User: A phenylalanine, grouped with others on neighboring helices, marks this site on an adenine-specific DNA methyltransferase from Pasteurellaceae.

The target: MDFEKKFTALFKSIAPQYRRSEVFYDFITIFALEFYLIIYGAQADESLRQRYQTAGEHYNEDEKQALSRLFNIIVEALEHKTYDFLGSVFMSLDLGDQYKAQYFTPSHIAHLMAAVTLSDCHSLIKKRGFLTLQEPTCGSGVMIIEAYNYLREEDFNPQQQMWAQARDLDFTAALMCYIQMTLLHIPGEVIIGNTLKDEVNYHLYTPAHIMGNWNKKLESADSYTEAEYQVIEPEPVEEPPLDIDWENEPMFY

The starting nanobody: QVQLVESGGGLVQPGGSLRLSCAASGSIIGLSEMGWYRQAPGKQRELVAHIGFLDVTNYADSVKGRFTISRDNAKNTVYLQMNSLKPEDTAVYYCNEKSRRRLARLSGGPEGYDSWGQGTQVTVSS

Backbone model:
């Protein structure tokens, strides 16, 4: 089944009175922050709660039902194959040139980079029990997802043996990453913002982080480990690296 | 480990009301699709009500307008409000959490199957 075509066909029919970029931004915001608000409850950041409410107010009940069906396609796609589905779909939706420049290392390149970067993961996981990743410009999370895939190929459990910190300045990218990390049960943290002290940063821990008590795991490991694991640093793609037709590329996943 | 515990069943006269509860542990129900099913003796288990993402609900035709599914994410509990009960509503009612086994398989849970409660009996006596 071609889940990307199923997604794009349904997406085009939802709320045609709005620009496609606005509907996509609202869609990502609604579902990412729904998960965030469920996890955080009363402790949730009020600005993020307001963003969730504002995005949702644009849609009537029939449109919300359609958005829920659209989200289910993501779940089905990731259940069928683990890859950066949202990043791939986003590229196919033609939402505007500014979005395309910000997000996209192709999945097969990301997988090769993960394989190189994590080539010594057996000794690190054996010694520490898990590895940590930092993605300072995460996009939709392709590098984290392909690290997840690589660890699975190496017979590890990345839901318990990998922790990921993802950061992006762009709300839509960071929230796409949060959705996919949440659905894949990847323990970690998504940070929206930059490292400058004077700017607001939003911190979104995943359900797997909370359920796995990762604050304690990370504190205990720091007391025994002097050297931090070197993580994959995603490089921004300044130019499209290749004219690659991703639908026709073989996928090892 | 996911555990679903139903309560609130009982004996009621036709036209009466009951509210079923399903308390969950080991999972966060707001991140899942949840449902109520029922099974009368000698019958197959059938879907009664479903609540999905954004709290989008769906109902069997036989209960539309009479039953309401809802959830309280803070209490991690799903409800089924049953009004205008009829003798044909007599059944064991089961709470269900839709499996995301492929997405969560590596965490060590059982693969490929939904989580179910033990059931609660609802009897509508004529």
């Amino acid at each position: 089944m071609d889940f990307e075509k199923k997604f794009t066909a349904l997406f085009k029919s939802i709320a045609p009175q709005y620009r496609r970029s606005e509907v996509f931004y609202d869609f990502i915001t609604i579902f990412a922050l729904e998960f965030y608000l469920i996890i955080y409850g009363a402790q949730a950041d009020e600005s993020l709660r307001q963003r969730y409410q504002t995005a949702g107010e644009h849609y009537n009940e029939d449109e919300k039902q359609a958005l829920s069906r659209l989200f289910n396609i993501i779940v089905e796609a990731l259940e069928h194959k683990t890859y950066d589905f949202l990043g791939s779909v986003f590229m196919s939706l033609d939402l505007g040139d500014q979005y395309k420049a910000q997000y996209f290392t192709p999945s097969h390149i990301a997988h090769l980079m993960a394989a190189v970067t994590l080539s010594d993961c057996h000794s690190l996981i054996k010694k520490r029990g898990f590895l940590t990743l930092q993605e300072p410009t995460c996009g939709s999370g392709v590098m984290i997802i392909e690290a997840y895939n690589y660890l699975r190929e190496e017979d590890f459990n990345p839901q318990q043996q990998m922790w990921a910190q993802a950061r992006d300045l762009d709300f839509t990218a960071a929230l796409m990453c949060y959705i996919q990390m949440t659905l894949l049960h990847i323990p970690g943290e998504v940070i929206i913002g930059n490292t400058l002290k004077d700017e607001v940063n939003y911190h979104l821990y995943t359900p797997a982080h909370i359920m796995g008590n990762w604050n304690k795991k990370l504190e205990s490991a720091d007391s025994y480990t002097e050297a931090e694991y070197q993580v994959i640093e995603p490089e921004p793609v300044e130019e499209p690296p290749l004219d690659i037709d991703w639908e026709n590329e073989p996928m090892f996943y | 480990q996911v555990q679903l515990v139903e309560s609130g069943g009982g004996l009621v006269q036709p036209g009466g009301s009951l509210r079923l509860s399903c308390a969950a542990s080991g999972s966060i129900i707001g991140l899942s699709e949840m449902g109520w099913y029922r099974q009368a003796p000698g019958k197959q288990r059938e879907l009664v009500a479903h609540i999905g993402f954004l709290d989008v609900t769906n109902y069997a035709d036989s209960v539309k307008g009479r039953f309401t599914i809802s959830r309280d994410n803070a209490k991690n509990t799903v409800y089924l409000q049953m009004n205008s009960l009829k003798p044909e509503d007599t059944a064991v009612y089961y709470c269900n959490e839709k499996s995301r086994r492929r997405l969560a398989r590596l965490s060590g849970g059982p693969e490929g199957y939904d989580s179910w409660g033990q059931g609660t009996q609802v009897t509508v006596s004529s």

How do they meet?

Advisor: That residue is target F31, which the binder's CDR2 loop covers. CDR1 reaches target F35, P207 and M211, while CDR3 lies around target E79 and Q159. Numbering is sequential along each chain, not an antibody scheme. Every structure and outcome here reflects a computed view of the interface rather than a laboratory measurement.

User: Binder V56 touches target Q65 and S68. In CDR3, L106 rests on target R152 and N157 through Q159, and the S107 backbone hydrogen-bonds to Q159. What do V56H, L106N and S107Y do?

Advisor: The modelled interface deteriorates sharply, and no reliable pose emerges. Disturbing both loops may be too much, but no single replacement can be blamed.

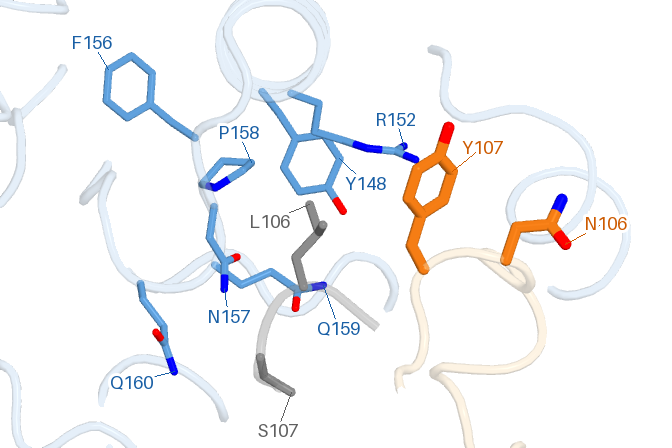
S107Y and L106N are overlaid on the earlier pose near target R152, N157 and Q159, with old side chains gray, new ones orange and target residues blue. Dashes in these pictures mark polar contacts in a single prediction; only those that persist from model to model count as bonds in the text.

User: What about V56P alone, beside target Q65 and S68?

Advisor: It ranks far worse than the start and cannot be placed with confidence. Proline restricts the backbone and may distort CDR2.

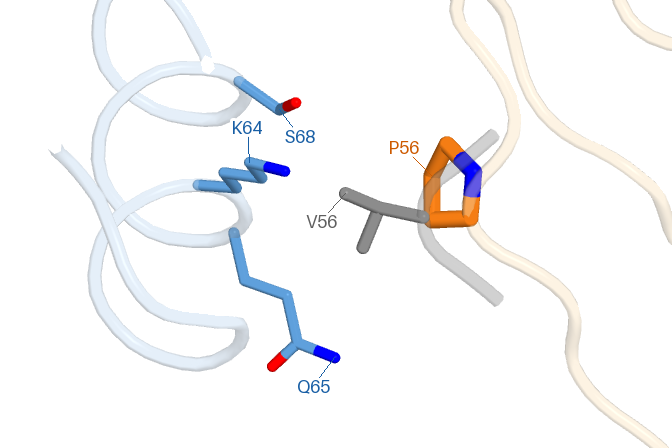
V56P appears beside target K64, Q65 and S68.

User: Binder I28 touches target M211, G30 grazes target I38, and L54 meets target I30, F31 and K64. How do I28L, G30N and L54R fare?

Advisor: This mutant comes out far behind in the prediction, without a dependable pose. Arginine's charge may suit that largely nonpolar patch poorly, though the CDR1 replacements could also matter.

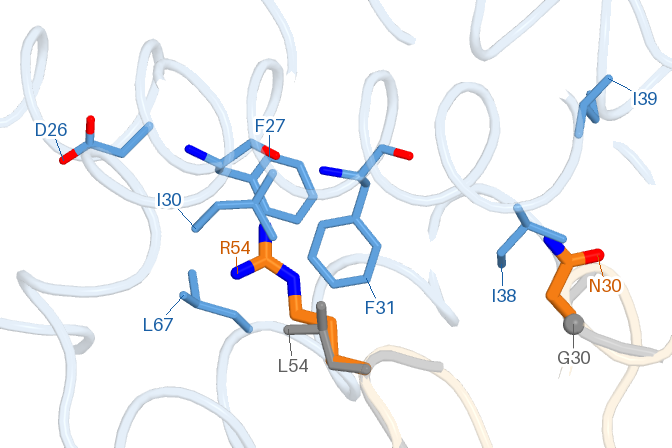
L54R and G30N are overlaid on the earlier pose near target I30, F31 and I38.

User: And L31I, where the CDR1 leucine lies against target F35 and P207?

Advisor: Predicted binding is weaker. Isoleucine keeps both contacts and adds target I38, which binder N73 loses. Branching nearer the backbone may fit less comfortably. The start remains the best design so far.

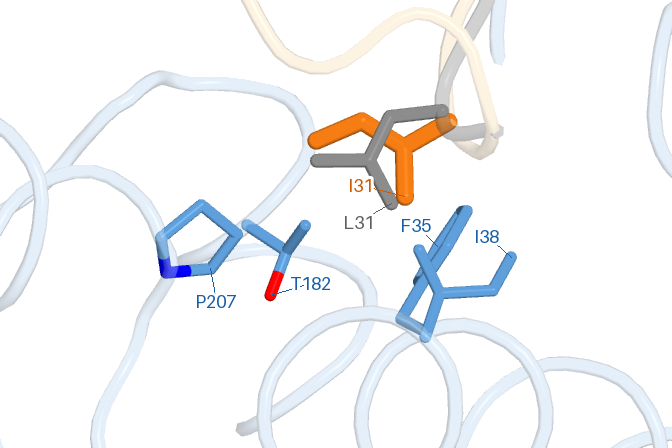
L31I sits among target F35, I38 and P207.

User: Binder L54 touches target I30, F31 and K64, R102 touches target E79, and L103 meets target L78, E79 and L183. What follows from L54W, R102A and L103A?

Advisor: The modelled interface improves greatly, and all three replacements carry forward. W54 adds target G56 and L67, plus a backbone hydrogen bond to target E34. Binder A102 still touches E79, while A103 only skims the surface. The larger ring plausibly fills space between helices, but this mutant cannot separate the contributions.

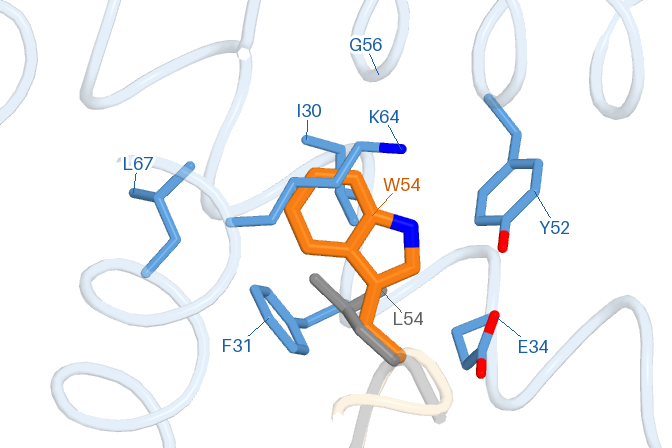
L54W is shown with target I30, F31, E34, G56 and L67.

User: Binder T57 now has a backbone hydrogen bond to target Q65, S99 grazes target E79, and G112 has no lasting contact. What about T57S, S99V and G112P?

Advisor: The combination ranks better and becomes the best design so far. S57 keeps the bond, V99 has no steady partner, and P112 brushes E79. Binder A102 gains a backbone bond with target L183, although binder F53 loses some contacts. The benefit may come indirectly, through loop shape.

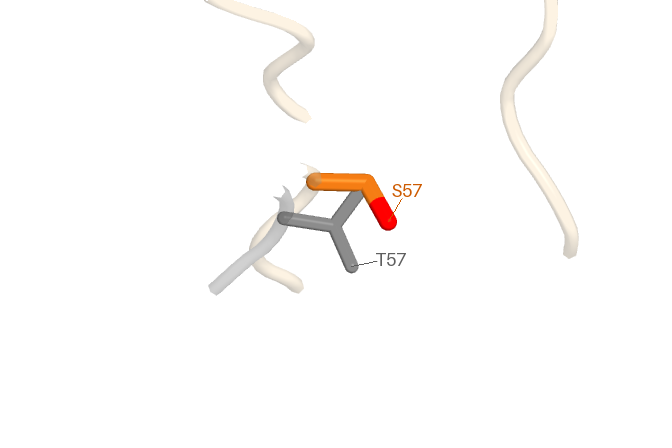
T57S is shown with no target residue near enough to draw.

User: Binder S57 bonds to target Q65, A102 meets target L183 and L184, and A103 touches target H185. How do S57T, A102L and A103L compare?

Advisor: They are computed to be unfavorable. T57 keeps its bond, but the pose shifts: L102 lies on target L78, E79 and L183, L103 reaches target F35, and CDR1 loses target P207 and M211. The added bulk may keep CDR3 from settling as before.

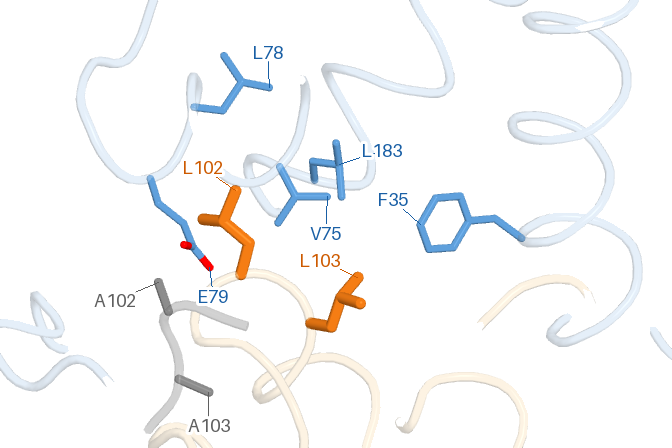
A102L and A103L appear near target F35, E79 and L183, with the old binder overlaid on the new pose.

User: Binder F53 contacts target F31, F35 and F71, R101 touches target L183, and L106 meets target Y148, R152 and Q159. What of F53V, R101W and L106W?

Advisor: This mutant ranks worse. V53 gains target S68 but loses F35, W101 moves to target H185 and M211, and W106 touches target R152 and N157. Reduced aromatic packing at binder position 53 is one possible cause.

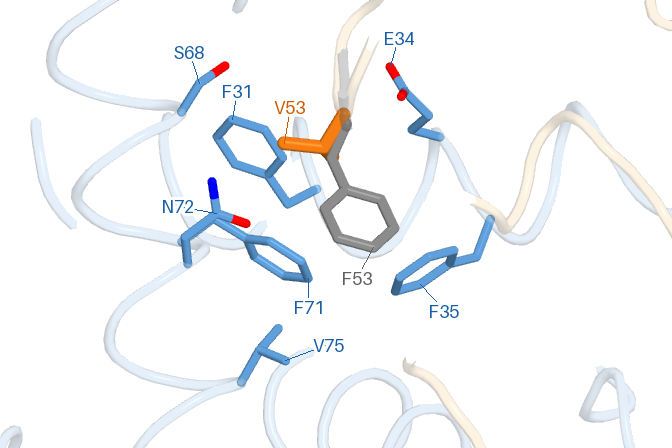
F53V faces target F31, F35, S68 and F71.

User: Binder W54 spans target I30, F31, G56, K64 and L67. What happens with W54L alone?

Advisor: Predicted binding is much weaker. Leucine retains target I30, F31 and the backbone bond to E34, but loses G56, K64 and L67. Binder S57 also loses its bond. This isolates tryptophan's value, which probably comes from the reach of its broad ring.

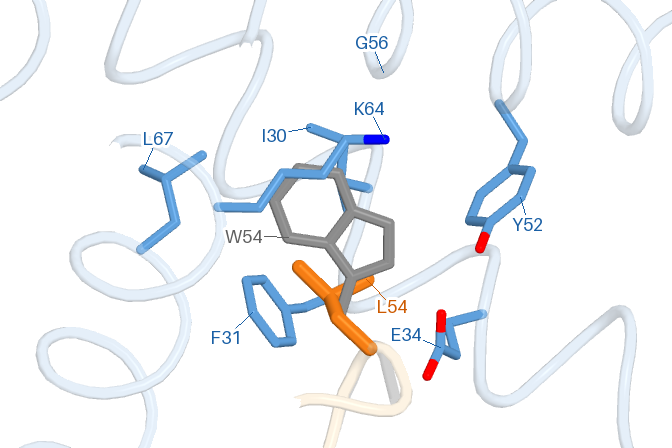
W54L is shown with target F31, G56, K64 and L67.

User: Binder Y113, in CDR3, makes no steady contact. What does Y113E do?

Advisor: It comes out ahead in the prediction and is kept. E113 has no stable partner either, but binder F53 regains target S68, N72 and V75, while binder R100 loses its salt bridge with target E79. Direct contacts do not explain the gain.

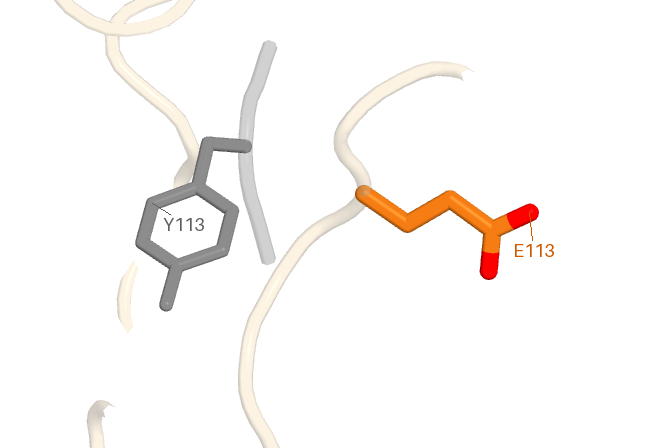
Y113E appears without any target residue close enough to draw.

User: Binder V99 and R100 both graze target E79. L106 lies against target Y148, R152 and N157 through Q159. How about V99I, R100Y and L106A?

Advisor: The modelled interface deteriorates. I99 has no steady contact, Y100 reaches target V75 and L183, and A106 keeps only Q159. Alanine is probably too short for that patch, though the other replacements may contribute.

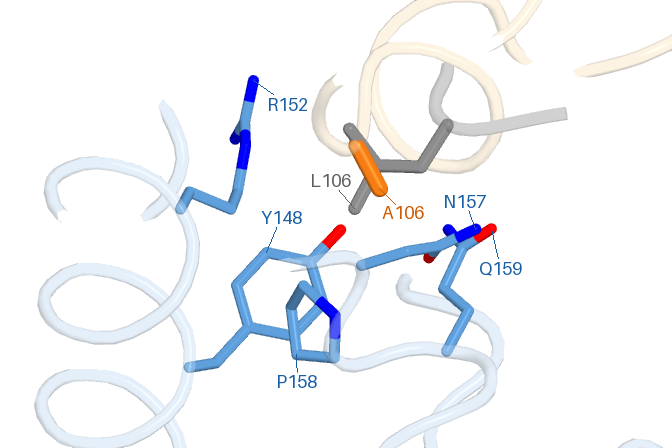
L106A sits near target Y148, R152, N157, P158 and Q159.

User: And L106I alone, on that same patch?

Advisor: It ranks worse than the best design so far. Isoleucine loses target Y148, P158 and the backbone hydrogen bond to N157. Since it matches leucine in size, shape appears to matter here.

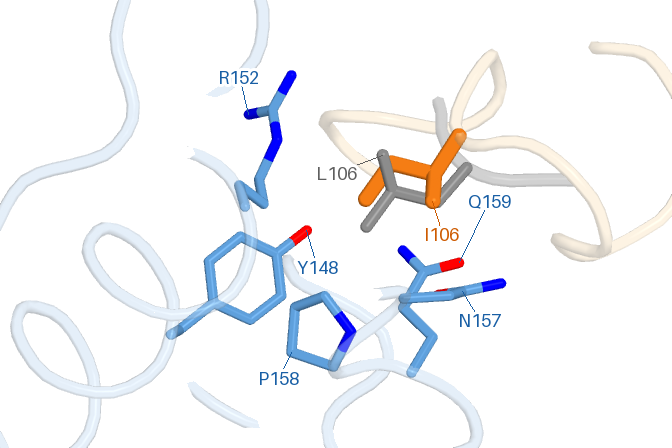
L106I is shown beside target Y148, R152, N157, P158 and Q159.

User: Binder R100 brushes target E79, T182 and L183, and R101 bonds to E79. Binder R105 hydrogen-bonds to target T82 and the backbone of target L78 and E79. What do R100Y, R101S and R105K give?

Advisor: They are computed to be strongly unfavorable. Y100 again meets target V75 and L183, S101 only grazes E79, and K105 has no lasting contact. Lysine probably cannot reproduce arginine's spread of hydrogen bonds, but its effect is not isolated.

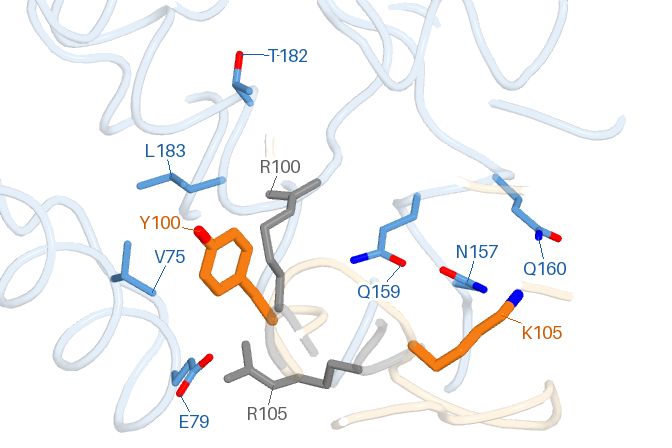
R105K and R100Y appear with target V75, E79, Q159 and L183.

User: Binder G30 grazes target I38, F53 meets target F31, F35, F71, N72 and V75, and L106 covers the patch around target P158. What about G30P, F53Y and L106I?

Advisor: This mutant falls far behind in the prediction. P30 rests on I38 and Y53 keeps phenylalanine's contacts, but I106 merely brushes target N157, and binder R105 loses its bonds to target L78 and T82. L106I is unfavorable alone, so it likely explains part of the drop.

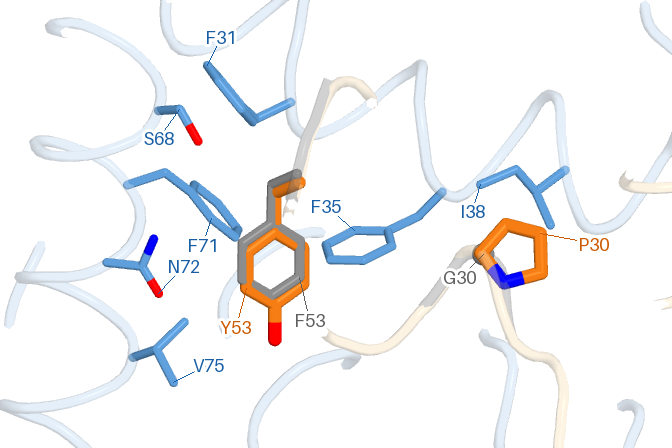
F53Y and G30P are shown near target F31, F35, I38 and F71.

User: Which design is best overall?

Advisor: The one carrying L54W, T57S, S99V, R102A, L103A, G112P and Y113E. It ranks far better than the start, with a confidently predicted interface.

Its sequence: QVQLVESGGGLVQPGGSLRLSCAASGSIIGLSEMGWYRQAPGKQRELVAHIGFWDVSNYADSVKGRFTISRDNAKNTVYLQMNSLKPEDTAVYYCNEKVRRAAARLSGGPEPEDSWGQGTQVTVSS

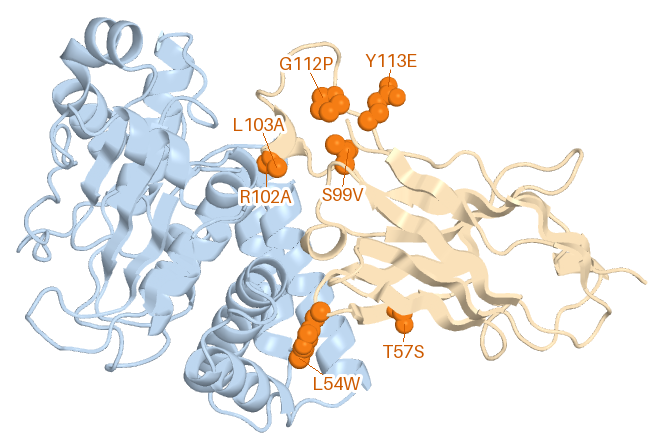
The whole complex shows the target in pale blue and the binder in pale orange, with side chains that differ from the start as orange spheres.

User: What does this target want from a binder?

Advisor: The predictions most clearly favor tryptophan at binder position 54, reaching from target F31 to L67, and leucine at 106 and 31, against target P158 and F35 respectively. With less certainty, because the replacements come in groups, they favor phenylalanine at 53 among the target's aromatic rings, arginine at 105 for hydrogen bonds around target T82, and small residues at 102 and 103 that let the backbone approach target Q159 and L183. Glutamate at binder 113 seems to help indirectly.

In the binder, they argue against proline at 56, leucine at 54 and isoleucine at 31 or 106, and more tentatively against a charge at 54 or bulk at 102 and 103.